# Mutating a minibinder against a bacterial DUF1330 domain-containing protein

The target was a bacterial DUF1330 domain-containing protein.

Target sequence: MAVNPTGEALKKFLEEDPGGPVVMLNLLRFAPGGRKPYAEYAREVAKRFSARYGVEVLYAGEGSTALVAEDGQAWDAVMLVRYPSREAFSRMVADPEYREVTGLRTQALTEAVLQATTPWNPGARPREDAG

Starting binder sequence: MSEKEKSELRKKNMLEFISVLYDTIEKVKKGLINLKEFEKNIDELIKKAEKMSPEDASNYLYFALSEMKDAGVDEKFYKLAVKKVEEYLSQ

Folding the sequences together gives this model.
Amino acid sequence: MAVNPTGEALKKFLEEDPGGPVVMLNLLRFAPGGRKPYAEYAREVAKRFSARYGVEVLYAGEGSTALVAEDGQAWDAVMLVRYPSREAFSRMVADPEYREVTGLRTQALTEAVLQATTPWNPGARPREDAG
Amino acid sequence: MSEKEKSELRKKNMLEFISVLYDTIEKVKKGLINLKEFEKNIDELIKKAEKMSPEDASNYLYFALSEMKDAGVDEKFYKLAVKKVEEYLSQ
Repeated sequence: MAVNPTGEALKKFLEEDPGGPVVMLNLLRFAPGGRKPYAEYAREVAKRFSARYGVEVLYAGEGSTALVAEDGQAWDAVMLVRYPSREAFSRMVADPEYREVTGLRTQALTEAVLQATTPWNPGARPREDAG
Repeated sequence: MSEKEKSELRKKNMLEFISVLYDTIEKVKKGLINLKEFEKNIDELIKKAEKMSPEDASNYLYFALSEMKDAGVDEKFYKLAVKKVEEYLSQ
């Protein structure tokens, strides 16, 4: 499913875990009328799972002008969501109560990127052996 | 055991479970496994779940059944998995 993680991706996600919190990048393209079920999904996550799994929305924004983009690189919405660990994300995905609401997300989206990120200091001087 | 060590153990157990699950699904979809071999893989999945807390084991075993259904695992395989998981969880 283009909008949900595959088993191979979930396995790599856990294998590559450096430890500590993870911030998940969400790039979203809505189906026609999809903002409504997505809003319901987001509300259910905030209400039912945020305290249990430590889910924290750091940023949510609607897509606006794509000043630099090729075809397909403009998105309807962007979210940055922090989990205290990759284990916590995996436990939420496995929770039957969470899976009751994932249909809302699937209904809402025609395309998505869900990508783990790790801290980066873009101003840091490249290391001597960065080659 | 420290909280960091407990977290790493939970992650290890989750990874082992996930690996068995998706390897099994792939083999069924490719026709590389018969029902008897599948049953052994489900027994292994349950054995991996036993290393988790009772709540995590239940959640992950139901997650496994949901993933098999979503992947379109043939009905005979799926029914066997349901039977074995439910027997374990009812104990």

All structures and mutation effects here came from computational prediction, and none was measured.

## 1. L15E

Swapped into the starting design, our first baseline, L15E was predicted to impair binding. Leu15, on binder helix 1, had rested against target Lys11 and Glu15, whereas the variant could not be placed reliably on the target. Losing a hydrophobic side chain and putting a negative charge near target Glu15 probably both hurt.

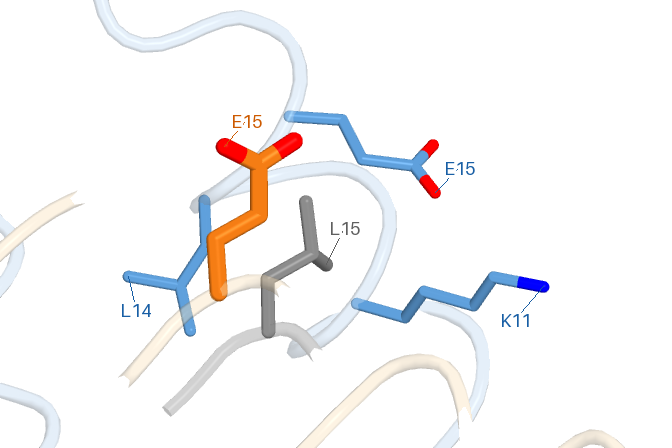
L15E beside target Lys11, Leu14 and Glu15, with the old side chain in gray, the new one in orange and target residues in blue. Here and below, any dashes link polar atoms that lie close in one sampled model; the text goes by what most predictions agree on, which may be fewer bonds.

## 2. N59V

The mutation was N59V, and the predicted hold on the target was looser. Asn59, on binder helix 3, had touched target Asp95 and Pro96, where a loop meets a helix. No dependable binding arrangement emerged with valine, whose nonpolar, β-branched side chain may have suited neither the binder helix nor the nearby aspartate.

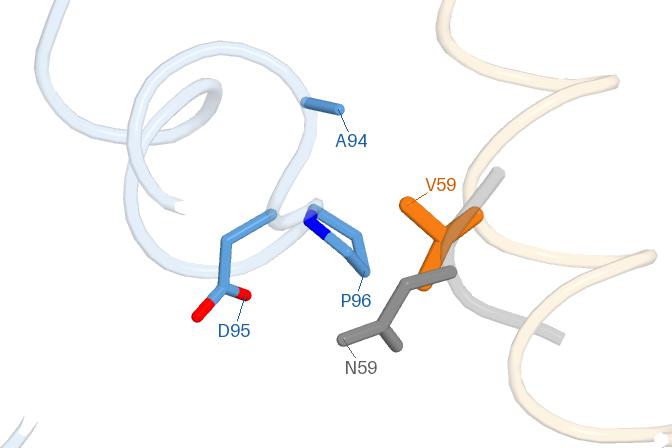
N59V beside target Ala94, Asp95 and Pro96.

## 3. Y22N and N59Y

Together, Y22N and N59Y seemed inconsequential for predicted binding, so neither was kept. On binder helix 1, Asn22 retained the tyrosine's contact with target Gly7, hydrogen-bonded to its backbone and touched Glu8. Binder Tyr59 added packing against target Ala94 and hydrogen bonds to Arg52, Tyr53 and Asp95. Surface hydrogen bonds compete with water and may have added little, or the mutations may have offset each other.

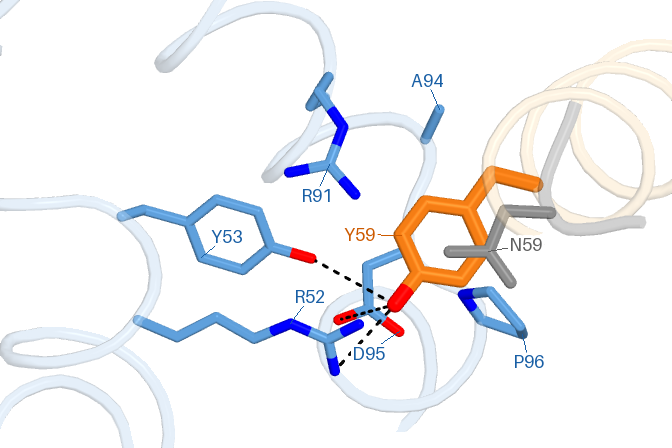
N59Y among target Arg52, Tyr53, Ala94, Asp95 and Pro96.

## 4. R10K and N59Y

Predicted affinity after R10K and N59Y was sharply reduced, and the complex became uncertain. Arg10, on binder helix 1, had formed a salt bridge with target Glu87. Lysine keeps the charge but lacks arginine's reach and broad hydrogen-bonding group. Since variant 3 had tolerated N59Y, R10K was the likelier culprit, though it was not tested alone.

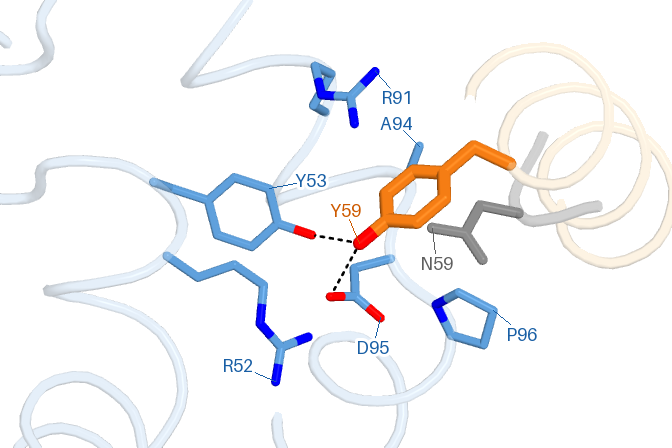
N59Y with target Arg52, Tyr53, Arg91 and Asp95.

## 5. F63I

With F63I made, binding was expected to be far poorer. Phe63, on binder helix 3, had lain against target Val93, Ala94 and Arg99, and the variant gave no trustworthy complex. Isoleucine is also hydrophobic, so this patch probably depended on the ring's shape and reach.

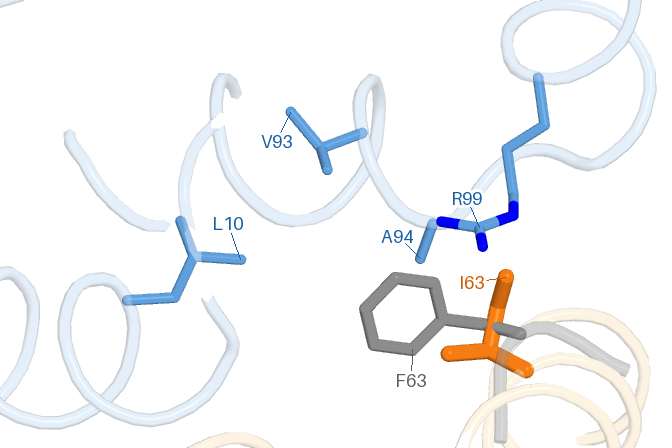
F63I beside target Leu10, Val93, Ala94 and Arg99.

## 6. N59R

N59R was worth a look because it left predicted binding about where it was. Binder Arg59 gained a salt bridge to target Asp95 and hydrogen bonds to Tyr53 and the Arg91 backbone. However, it sat near the positive charge of target Arg91 and gave up the Pro96 contact, which may have cancelled the gains. The baseline kept Asn59.

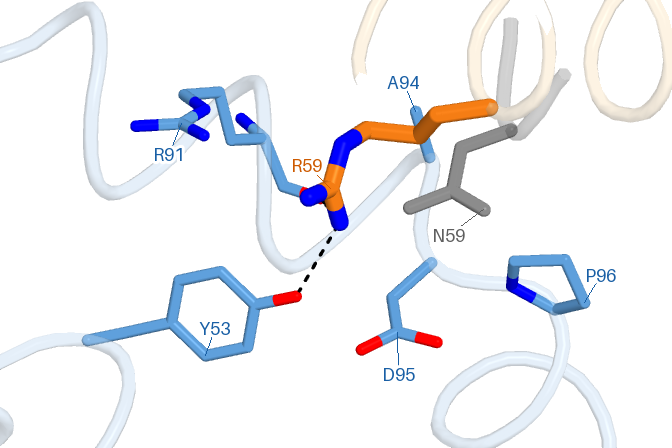
N59R among target Tyr53, Arg91, Asp95 and Pro96.

## 7. K11R

Introduced into the baseline, K11R did not appreciably alter predicted binding and was not kept. Both side chains, on binder helix 1, packed against target Asp17 and formed a salt bridge with it. Either positive residue apparently served.

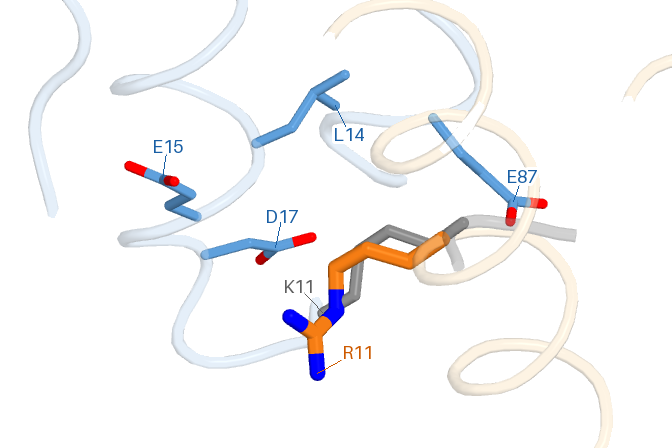
K11R near target Leu14, Glu15, Asp17 and Glu87.

## 8. S66E

With S66E, the modelled grip was neither tighter nor looser, and the baseline stood. Ser66, on binder helix 3, had hydrogen-bonded to target Arg99. Glutamate still touched that arginine but lost the hydrogen bond and formed no salt bridge, a reminder that neighboring opposite charges need not pair.

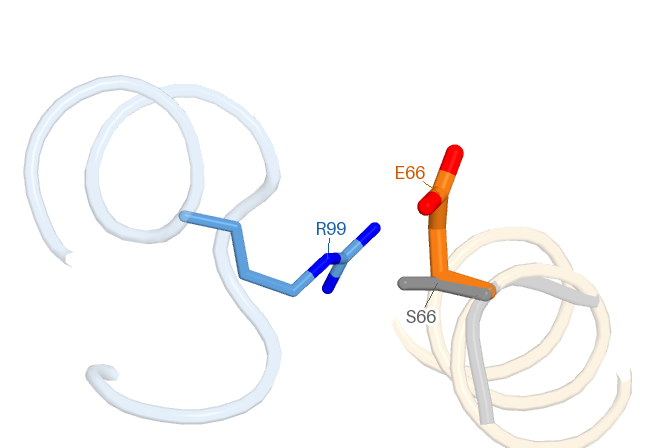
S66E beside target Arg99.

## 9. R10Y and D56Y

Placed in the baseline, R10Y and D56Y appeared strongly unfavorable to predicted binding, leaving the binder's position unresolved. Binder Arg10 had paired with target Glu87, and Asp56, on binder helix 3, with target Arg91. Neutral tyrosines could replace neither salt bridge, a plausible cause, although this variant could not apportion the loss.

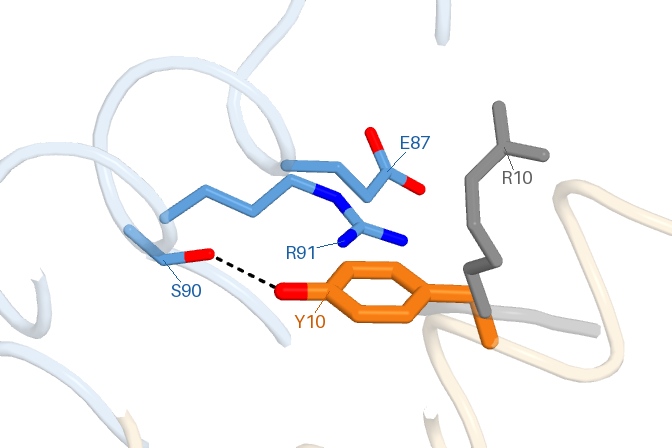
R10Y beside target Glu87, Ser90 and Arg91.

## 10. Y60W

Computed affinity after Y60W was greatly improved, and this variant became the baseline. Tyr60, on binder helix 3, had hydrogen-bonded to target Ser90 and touched Ala94. Tryptophan gave up that hydrogen bonding but packed against both residues and reached target Leu10. Covering more nonpolar surface with the larger ring probably outweighed the lost polar interactions, as well as a lost contact between binder Phe63 and target Val93.

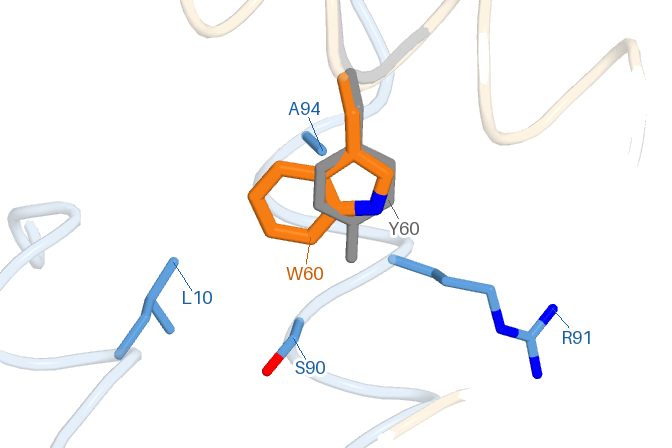
Y60W among target Leu10, Ser90, Arg91 and Ala94.

## 11. N59I

If N59I was added, binding was predicted to be poorer, so Asn59 stayed. Binder Ile59 touched target Ala94 and Asp95, while the contact with target Pro96 passed to binder Tyr62. Like valine, isoleucine is β-branched and cannot hydrogen-bond through its side chain. The tolerated tyrosine and arginine differ on both counts, so either property could have mattered.

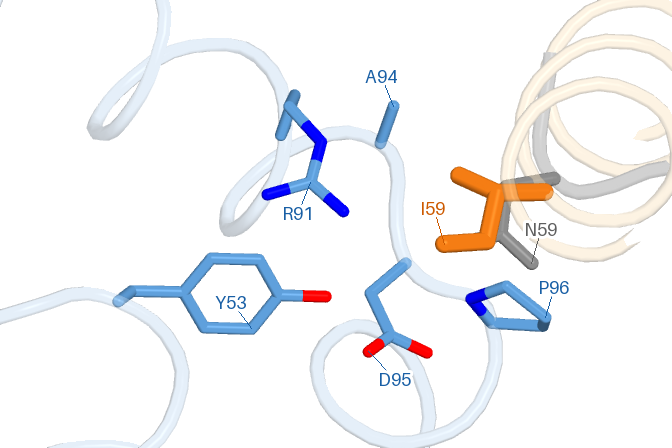
N59I beside target Ala94, Asp95 and Pro96.

## 12. D56Y

D56Y deserved attention because it severely impaired predicted binding. In this baseline binder Asp56 only grazed target Arg91, and tyrosine found no consistent partner, so the contacts hardly explained a loss this large. Longer-range attraction to the arginine may have mattered, or the ring may have been awkward to accommodate.

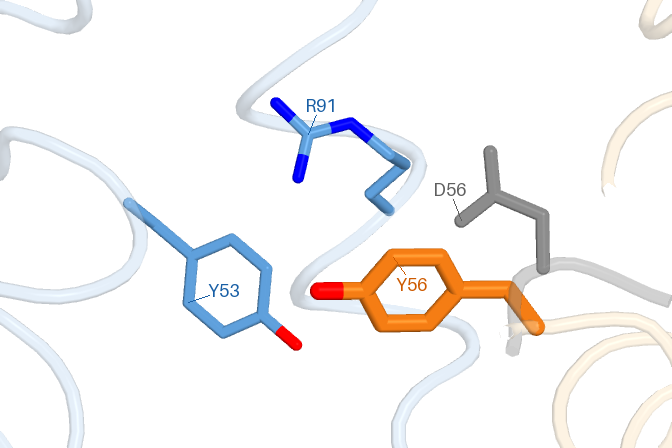
D56Y near target Tyr53 and Arg91.

## 13. L15H and E67Y

Swapped in together, L15H and E67Y weakened predicted binding and were dropped. Binder Leu15 had contacted target Lys11, Leu14 and Glu15; histidine lost Lys11 but hydrogen-bonded to Glu15. On binder helix 3, Tyr67 settled against target Thr6 and Gly7, which glutamate had only brushed. A cost for polarity at binder position 15 would fit variant 1, but either mutation could have been responsible.

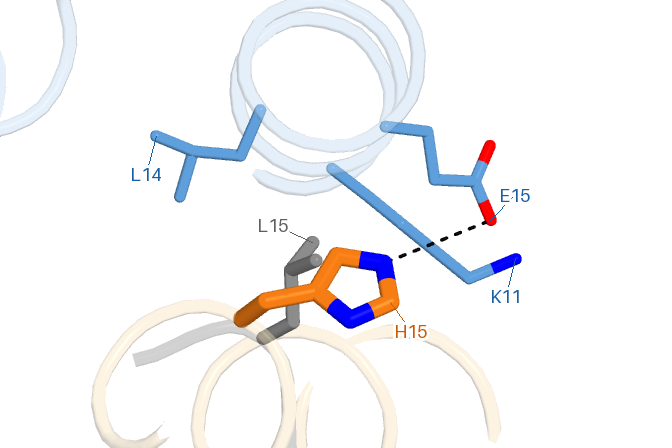
L15H beside target Lys11, Leu14 and Glu15.

## 14. F63A

The mutation F63A made the predicted hold looser. Binder Ala63 still touched target Ala94 and Arg99, so the contact partners alone did not explain it. A methyl group presumably covered much less of them than the ring did. Phe63 stayed, having outperformed both aliphatic replacements, albeit on different baselines.

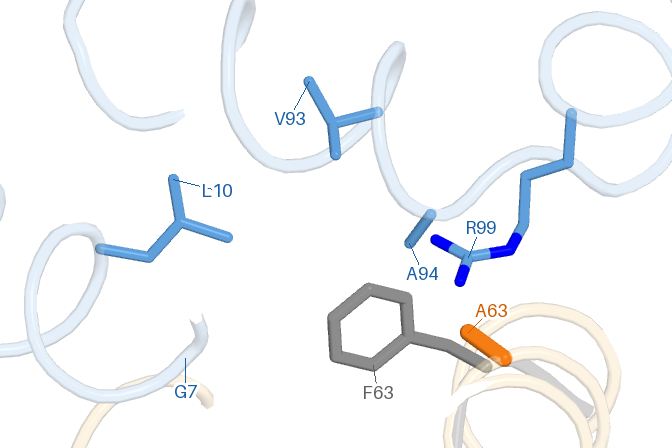
F63A among target Gly7, Leu10, Val93, Ala94 and Arg99.

## 15. L15I and Y22E

L15I and Y22E together seemed favorable to predicted binding, and both entered the baseline. Binder Ile15 kept contact with target Leu14 and Glu15 but released Lys11, which binder Ser19 picked up. At binder position 22, the hydrogen bond moved from the backbone of target Gly7 to that of Glu8, despite the like charges.

Binder Ile18 also gained contact with target Gly7, and binder Phe63 with target Leu10. The binder may have seated more snugly against this target helix, but neither mutation could be credited alone.

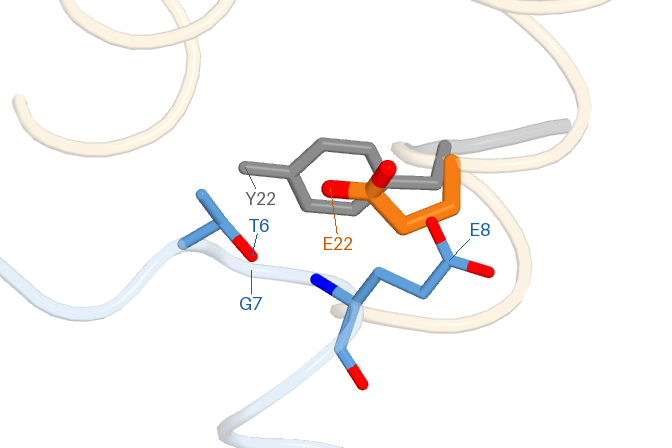
Y22E beside target Thr6, Gly7 and Glu8.

## 16. I15M

Modelled affinity after I15M was reduced, so the binder kept Ile15. Methionine touched the same target residues, Leu14 and Glu15, and binder Ser66 even gained a hydrogen bond to target Arg99. The contacts thus offered no explanation, though ordering methionine's more flexible side chain may have carried a cost.

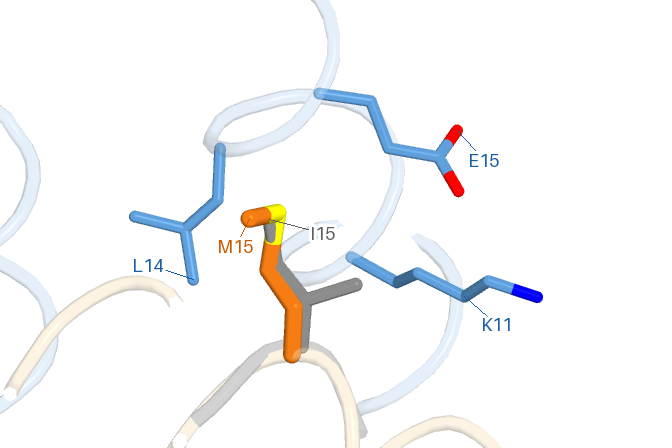
I15M beside target Lys11, Leu14 and Glu15.

## 17. I18L

With I18L made, binding was expected to be better, and the mutation was kept. On binder helix 1, Leu18 retained contact with target Gly7 and Lys11 and added Leu10. Binder Trp60 regained contact with that same leucine, and binder Glu67 met target Thr6. Leucine branches farther from the backbone and favors helices more than isoleucine does, which may have improved the fit.

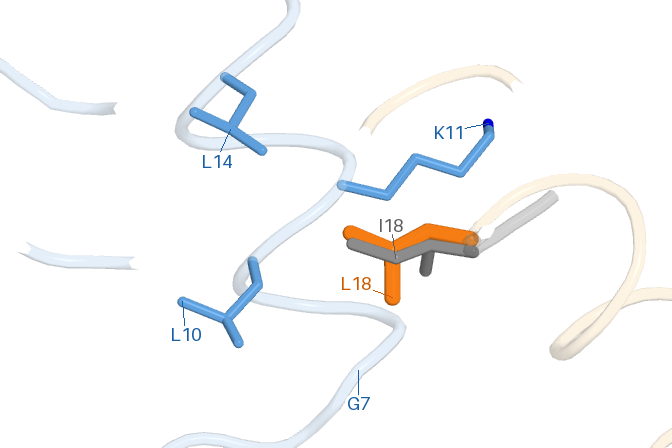
I18L among target Gly7, Leu10, Lys11 and Leu14.

## The best design and what this target wants

The best design was variant 17, carrying L15I, I18L, Y22E and Y60W. It was predicted to bind far better than the start, with a confidently modelled interface.

Final sequence: MSEKEKSELRKKNMIEFLSVLEDTIEKVKKGLINLKEFEKNIDELIKKAEKMSPEDASNWLYFALSEMKDAGVDEKFYKLAVKKVEEYLSQ

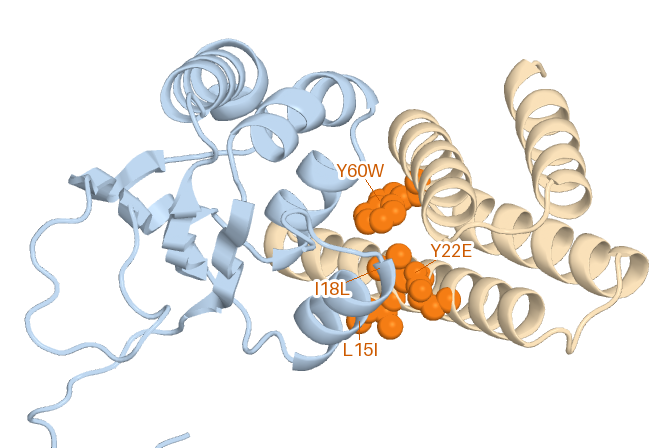
The final complex, with the target in pale blue, the binder in pale orange and side chains that differ from the start as orange spheres.

The predictions favored a hydrophobic cluster around target Leu10 and Ala94, built from the binder's tryptophan at 60, phenylalanine at 63 and leucine at 18. Beside it, binder position 15 did best with a branched hydrophobic side chain against target Leu14 and Glu15. Isoleucine there was favored in combination with binder Glu22, which hydrogen-bonded to the target backbone.

Around that cluster, the predictions favored keeping complementary charges: binder Arg10 against target Glu87, binder Asp56 against target Arg91, and lysine or arginine at binder position 11 against target Asp17. Binder position 59 suited side chains able to hydrogen-bond, although extra polar contacts there brought no clear gain.

On the binder, the predictions argued against valine or isoleucine at 59, glutamate or methionine at 15, tyrosine at 56 and removal of the ring at 63. Replacing Arg10 or placing histidine at 15 also looked risky, though both were tested only alongside other mutations.